Nanobody variants against archaeal sulfur reduction protein DsrE

The surface of DsrE covered by this nanobody spans helices bearing acidic side chains, a strand that presents arginines, and a loop with both charged and nonpolar residues. All structures and binding outcomes described here are computed predictions, not measurements.

Target sequence: MFKEDLCLRKTLTIILYRGPYASQRVDVGLAIAEKALERGYGVNIFLYMDAVHAPKKGQMPRYFPNVGEKLRALAEKGARIRACSRCAAARGYVEEDAKDGVYPTSQYVDGVAIVNLRELGDWIKLSDKVIVI

Starting nanobody: QVQLVESGGGMVQPGGSLRLSCAASGFIFKVYAMSWVRRAPGKGPEWVSTITVGGSYKSYADSVKGRFTISRDNAKNTLYLQMNSLKPEDTALYYCANEDTRAPPGAYDHWGQGTQVTVSS

Structure prediction before any mutation:
């Protein structure tokens, strides 16, 4: 196990539990994530409850920013984005058993993975700030 | 079982080039940022380069900027490092590693065995 701990970068964990397009909570959470990345924070986004719909492929909102594409872009910028496996399974996103703690799915934008709640516990323990939206 | 297998190392003259590969299996490669880290003889680990999940954002240590290029092919579960204009101080064991998503940036979950790069006259 090789671990290099030279970066003292602060980390922010954002827990989202509302679905996209049902309120502005997801939009606010993603705006906070984007600003935190710009300010040099490590950013974790955990999708809980109906928020597990947010990274679904093929979203075509006409009157809203595209939440799925925003999540993909945030992941590309280095945000760690994970969805609750129980919540995702209940909503039909889990397709196979886990491989090294990650549940495969063809239904999510790139960069978002389905994991169990144990990973959220680790994030809460290790993050400098945790917000729930 | 998670495996990261580096290859492409070897002995090369100063100014030469090498292309390292890292074959990944046993985990979902495309959801992890990936890095190259090197360990020179008698020294601790040194971060070399990182590439984001989709491959669009890349970062490099100052000592290798302009000479090394990181890339990935998510369809082939493979990470690459193109090393040009090699110098003797690039001599090291080169590892690929996936980001430990449960820790601050700069921490890694799994490591390969490494591939040796030796740059000498």
């Amino acid at each position: 196990m090789f671990k290099e701990d030279l970066c003292l970068r602060k980390t922010l964990t954002i827990i989202l539990y509302r679905g996209p397009y049902a309120s502005q909570r997801v939009d606010v959470g993603l705006a906070i994530a984007e600003k935190a990345l710009e300010r040099g924070y490590g950013v974790n986004i955990f999708l809980y409850m109906d928020a597990v719909h947010a990274p679904k492929k093929g979203q075509m909102p006409r009157y809203f920013p595209n939440v799925g594409e925003k999540l993909r872009a945030l992941a590309e910028k280095g945000a760690r984005i994970r969805a609750c496996s129980r919540c995702a399974a209940a909503r039909g996103y889990v397709e196979e058993d886990a491989k090294d703690g990650v549940y495969p799915t063809s239904q999510y934008v790139d960069g978002v993975a389905i994991v169990n709640l144990r990973e959220l516990g680790d994030w809460i323990k290790l993050s400098d700030k945790v917000i729930v939206i | 079982q998670v495996q990261l297998v580096e290859s492409g190392g070897g002995m090369v003259q100063p100014g030469g080039s090498l292309r390292l590969s890292c074959a990944a299996s046993g985990f979902i490669f495309k959801v992890y940022a990936m890095s190259w880290v090197r360990r020179a003889p008698g020294k601790g680990p040194e971060w070399v380069s990182t590439i984001t999940v989709g491959g669009s954002y890349k970062s490099y240590a100052d000592s290798v900027k302009g000479r090394f290029t990181i890339s990935r092919d998510n369809a082939k579960n493979t990470l690459y490092l193109q090393m040009n204009s090699l110098k003797p101080e690039d001599t090291a064991l080169y590892y690929c590693a996936n980001e430990d998503t449960r820790a601050p940036p700069g921490a890694y979950d799994h490591w390969g065995q490494g591939t040796q790069v030796t740059v000498s006259s």

Numbering runs sequentially along each chain and follows no antibody scheme. Each variant is built on and compared with the baseline, the best design so far, and all mutations are in the binder.

Thr52Val, in CDR2, ranks lower than the starting design. The threonine rests against target Glu76 and hydrogen bonds to both its backbone and its side chain. Valine is similar in size but has no hydroxyl, and the variant cannot be placed reliably on the target. Losing those hydrogen bonds is the likely cost.

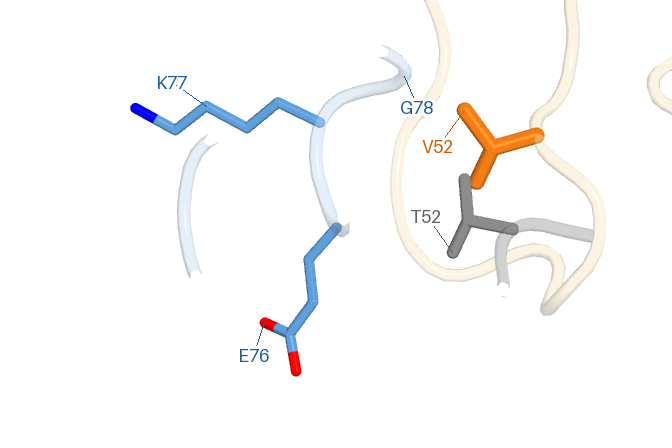
Thr52Val near target Glu76, Lys77 and Gly78, with the old side chain in gray, the new one in orange and target residues in blue. Each close-up shows one of several predicted models, with close polar atoms joined by dashes; the discussion ignores those that don't recur across predictions.

Ile28Ser + Val53Thr also ranks lower. In the baseline, Ile28 of CDR1 lies against target Val102 and Pro104, while Val53 of CDR2 meets target Ala75 and Gly111. Both mutations put a hydroxyl where a nonpolar side chain was packing, which may suit these patches poorly. The variant's position is uncertain, and the two effects cannot be separated.

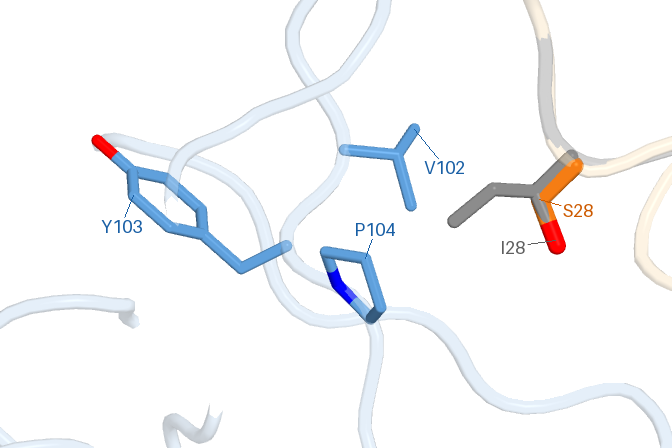
Ile28Ser, laid onto the baseline pose, beside target Val102, Tyr103 and Pro104.

Gly55Asp + Pro105Ile ranks below the baseline. The backbone of Gly55 in CDR2 hydrogen bonds to target Glu76, and Pro105 in CDR3 only grazes target Thr11 and Arg80. No dependable arrangement emerges for the variant. Aspartate could repel the glutamate, and replacing either glycine or proline could change the shape of a loop.

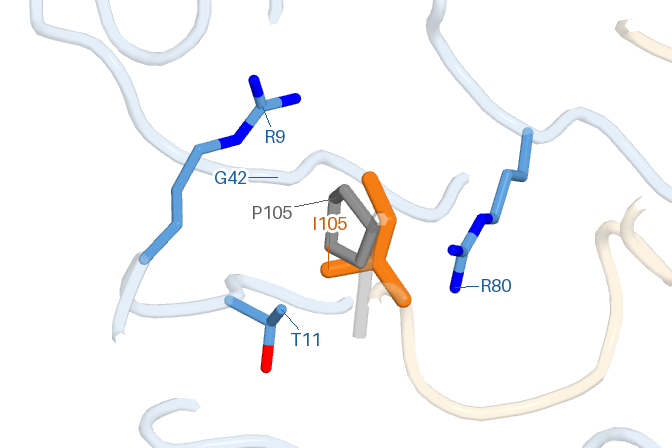
Pro105Ile, laid onto the baseline pose, with target Arg9, Thr11 and Arg80.

Ile28Ser + Ser56Arg ranks about level with the baseline and is not kept. Ser28 makes no lasting contact where isoleucine touched the target loop. In CDR2, Arg56 replaces the serine's hydrogen bonds to target Glu76 with a salt bridge. The binder shifts, bringing framework Val37, Pro45 and Trp47 onto target Leu8, while its Val2 leaves target Asp100 and its Val31 leaves target Arg82 and Ala113. The gains and losses appear to cancel.

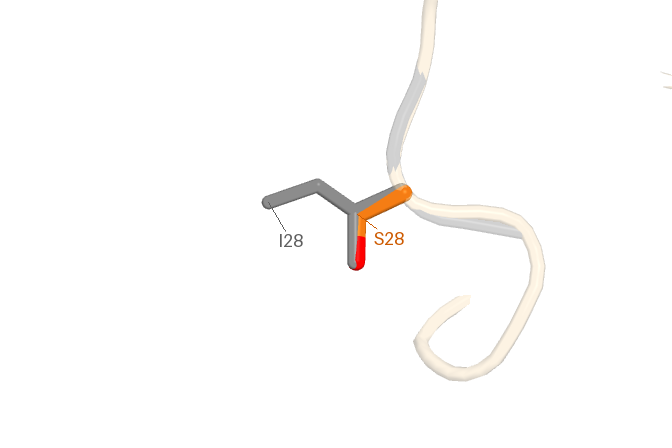
Ile28Ser, with the old binder laid onto the new pose and no target residue near enough to draw.

Arg102Val + Gly106Asp, both in CDR3, ranks lower. Binder Arg102 lies against Glu119 and Asp122 on a target helix, whereas Gly106 has no consistent partner. The new contacts are unresolved. Removing a long, positive side chain from an acidic patch is a plausible penalty, though the added aspartate may matter too.

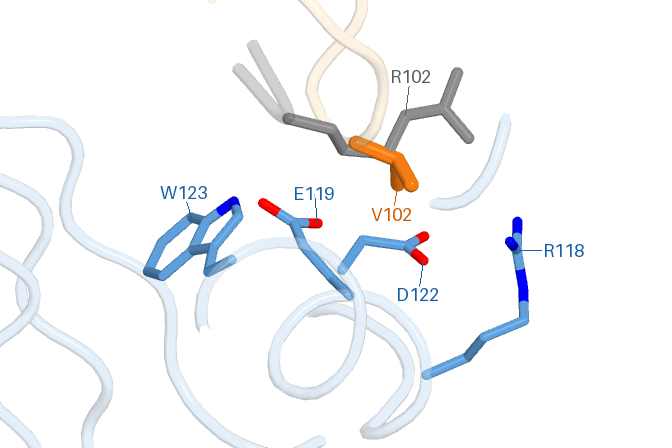
Arg102Val with target Arg118, Glu119, Asp122 and Trp123.

With Val31Gly + Asp109Gly, the design ranks lower. Val31 in CDR1 touches target Ala113 and hydrogen bonds through its backbone to target Arg82. Asp109 in CDR3 sits near the like charge of target Asp100. The variant has no well-defined placement. Any relief of that repulsion may be outweighed by lost packing and more flexible loops.

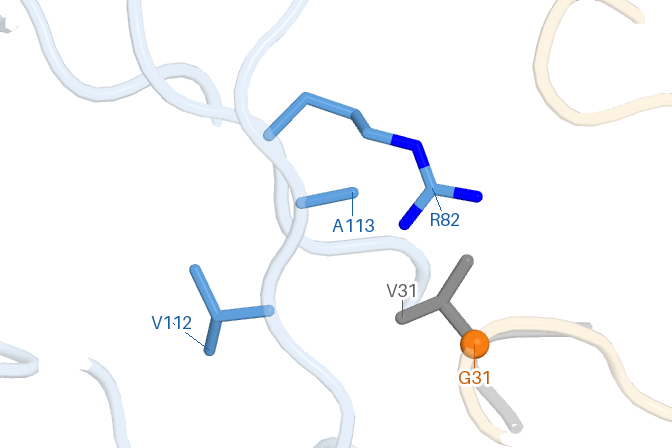
Val31Gly, laid onto the baseline pose, beside target Arg82, Val112 and Ala113.

Ser56Lys ranks lower. The serine hydrogen bonds to target Glu76 through both backbone and side chain, and the lysine variant gives no trustworthy contacts to compare. A positive charge near this glutamate does not seem enough to improve the design.

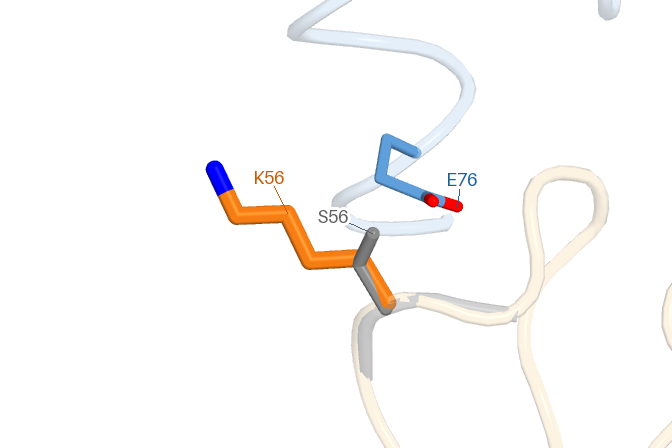
Ser56Lys, laid onto the baseline pose, next to target Glu76.

Val53Met + Pro105Glu ranks lower, leaving the starting design as the baseline. Binder Val53 fits against target Ala75 and Gly111, and binder Pro105 brushes target Thr11 and Arg80. Where the variant sits is unclear. Methionine may be too long for the valine's spot, or losing proline may loosen CDR3.

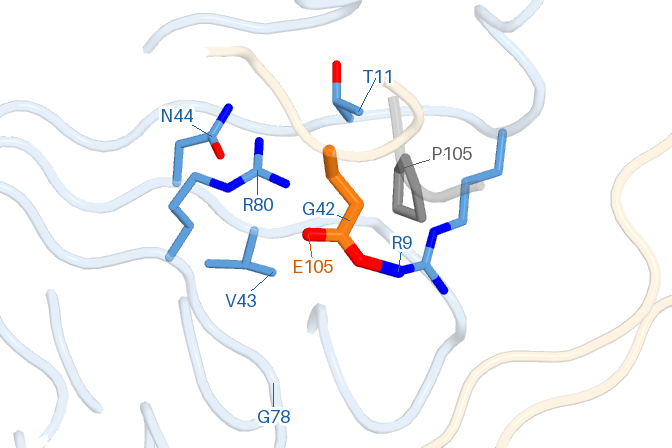
Pro105Glu with nearby target residues, including Arg9, Thr11 and Arg80.

Ser56Tyr ranks higher and becomes the baseline. Tyrosine packs against target Glu76 in place of the serine's hydrogen bonds, and elsewhere binder Thr101 loses a backbone hydrogen bond to target Arg80. The broad ring may cover the glutamate's nonpolar stem well enough to outweigh these losses.

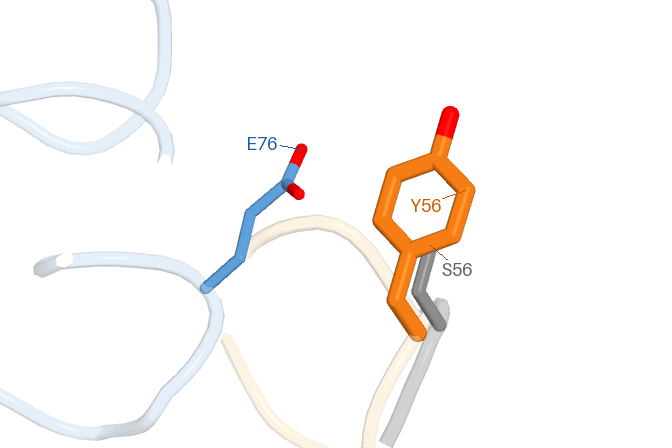
Ser56Tyr next to target Glu76.

Ile28Ser + Tyr108Phe ranks far lower than the new baseline. There, binder Ile28 touches target Lys99, Val102 and Pro104, and Tyr108 in CDR3 meets target Phe2. The variant finds no reliable position. Serine probably gives up the packing on the target loop, but the missing tyrosine hydroxyl could also contribute.

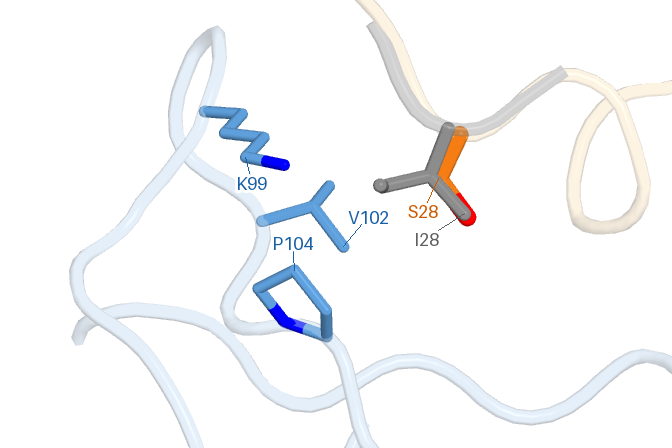
Ile28Ser beside target Lys99, Val102 and Pro104.

Val31Leu + Tyr57Asn likewise ranks far lower. In the baseline, Val31 nestles against target Val102 and Ala113 and keeps its backbone bond to target Arg82, while Tyr57 in CDR2 covers target Glu76 and Lys77. Neither replacement has contacts that can be trusted. Leucine may crowd a site sized for valine, and asparagine offers less packing surface than the ring.

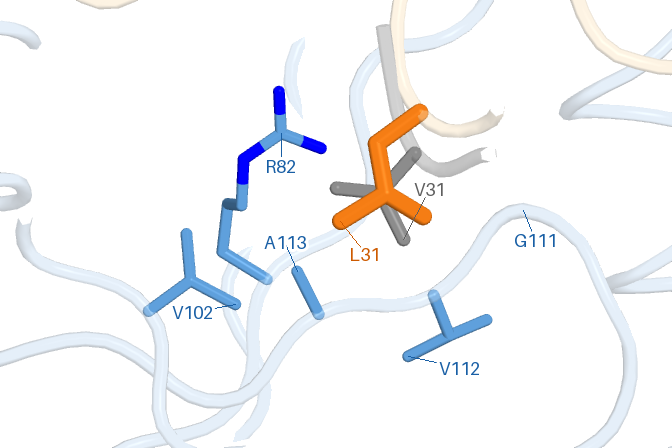
Val31Leu among target Arg82, Val102, Gly111, Val112 and Ala113.

With Tyr56Lys + Tyr57Thr, the design ranks higher, and both mutations enter the baseline. Lys56 keeps the packing on target Glu76 and adds a hydrogen bond to it from its own backbone, despite lying near the positive target Arg72. Thr57 exchanges the ring's contacts with target Glu76 and Lys77 for a hydrogen bond to the Glu76 backbone. These bonds may explain the gain. Since lysine at 56 ranks below serine when Tyr57 is present, its effect may depend on its neighbor, or threonine may supply the benefit.

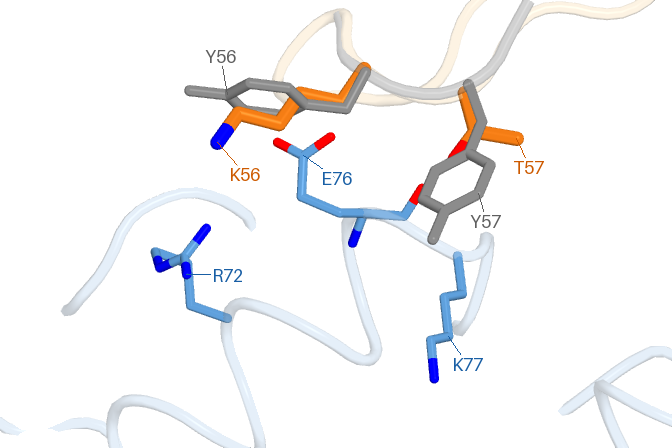
Tyr56Lys + Tyr57Thr with target Arg72, Glu76 and Lys77.

Thr52Asn ranks far lower. The threonine still touches target Glu76 and hydrogen bonds to its backbone, whereas the variant cannot be located with confidence. Asparagine can form hydrogen bonds, but its polar group reaches farther out. Together with the valine result, this suggests that the site needs both threonine's compact shape and its hydroxyl.

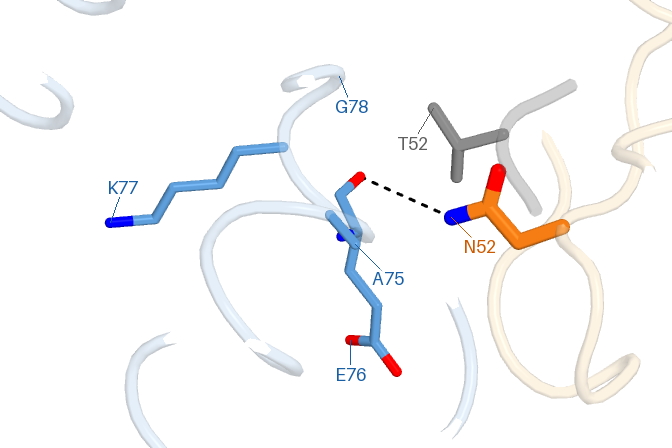
Thr52Asn near target Ala75, Glu76, Lys77 and Gly78.

Pro105Glu + His110Tyr, both in CDR3, ranks far below the baseline. Pro105 now rests on target Arg9 and Arg80, while glutamate only skims target Lys3. Tyr110 preserves the histidine's hydrogen bond and packing with target Asp100. Elsewhere, binder Phe27 loses target Asp100 and binder Ile28 loses target Lys99. The contacts point toward the lost proline as the larger cost, although no variant changes it alone.

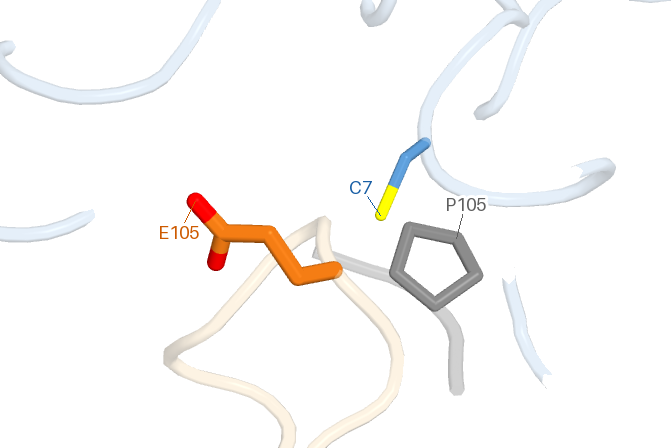
Pro105Glu, with the old binder laid onto the new pose, near target Cys7.

Thr101Trp + Gly106Lys, both in CDR3, ranks far higher and is kept. Thr101 touches target Arg80 and Arg82 and bonds through its backbone to target Trp123, whereas tryptophan lies against target Phe2 and Lys3. Gly106 hardly reaches target Phe2, but lysine packs along target Arg80, despite the like charges of that residue and target Lys3. The binder shifts, setting framework Val37 and Pro45 on target Leu6 and framework Arg39 on target Phe2. Binder Arg102 leaves target Glu119 and Asp122, and binder Ala103 loses its backbone bond to target Arg80. Burying more nonpolar surface near the target's N-terminus plausibly drives the gain, though neither mutation can be credited alone.

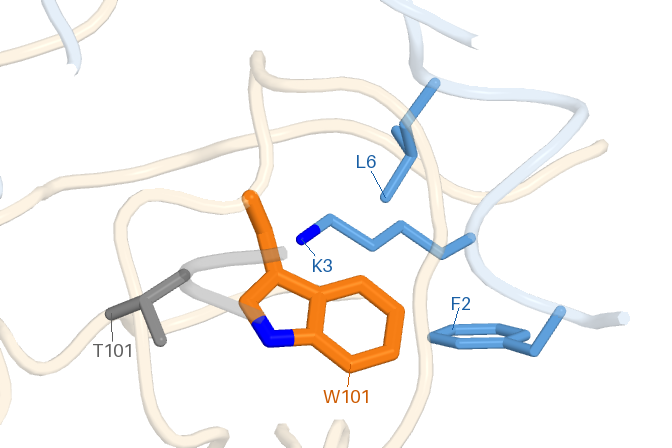
Thr101Trp, with the old binder laid onto the new pose, beside target Phe2, Lys3 and Leu6.

The best design overall is the start with Ser56Lys + Tyr57Thr + Thr101Trp + Gly106Lys. It ranks far higher than the start, and its interface is predicted with confidence.

Final nanobody: QVQLVESGGGMVQPGGSLRLSCAASGFIFKVYAMSWVRRAPGKGPEWVSTITVGGKTKSYADSVKGRFTISRDNAKNTLYLQMNSLKPEDTALYYCANEDWRAPPKAYDHWGQGTQVTVSS

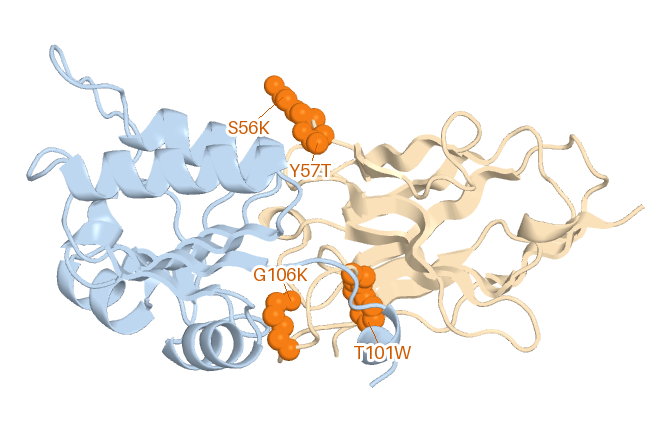
The final complex, with the target in pale blue, the binder in pale orange and the side chains that differ from the start as orange spheres.

The predictions favor a binder that covers the target's N-terminal Phe2, Lys3 and Leu6 with aromatic and nonpolar side chains, here Trp101 and framework Val37, Pro45, Tyr95 and Trp111. Around target Glu76, they favor small hydroxyl-bearing residues at binder positions 52 and 57 that bond to its backbone, with Lys56 packed alongside. Branched nonpolar side chains appear to suit position 28 against target Val102 and Pro104, position 31 against target Val102 and Ala113, and position 53 against target Ala75 and Gly111.

In CDR3, the favored design pairs acidic residues with the target's basic ones: binder Glu99 with Arg80 and Arg82, binder Asp100 with Arg9, and binder Asp109 with Lys3. Charge alone is a weak guide, however, since binder Lys106 is accommodated beside target Arg80. The clearest change to avoid is replacing Thr52. The predictions also lean against removing Pro105, resizing Val31 or Val53, and making positions 28 or 53 polar, though that evidence comes entirely from paired mutations.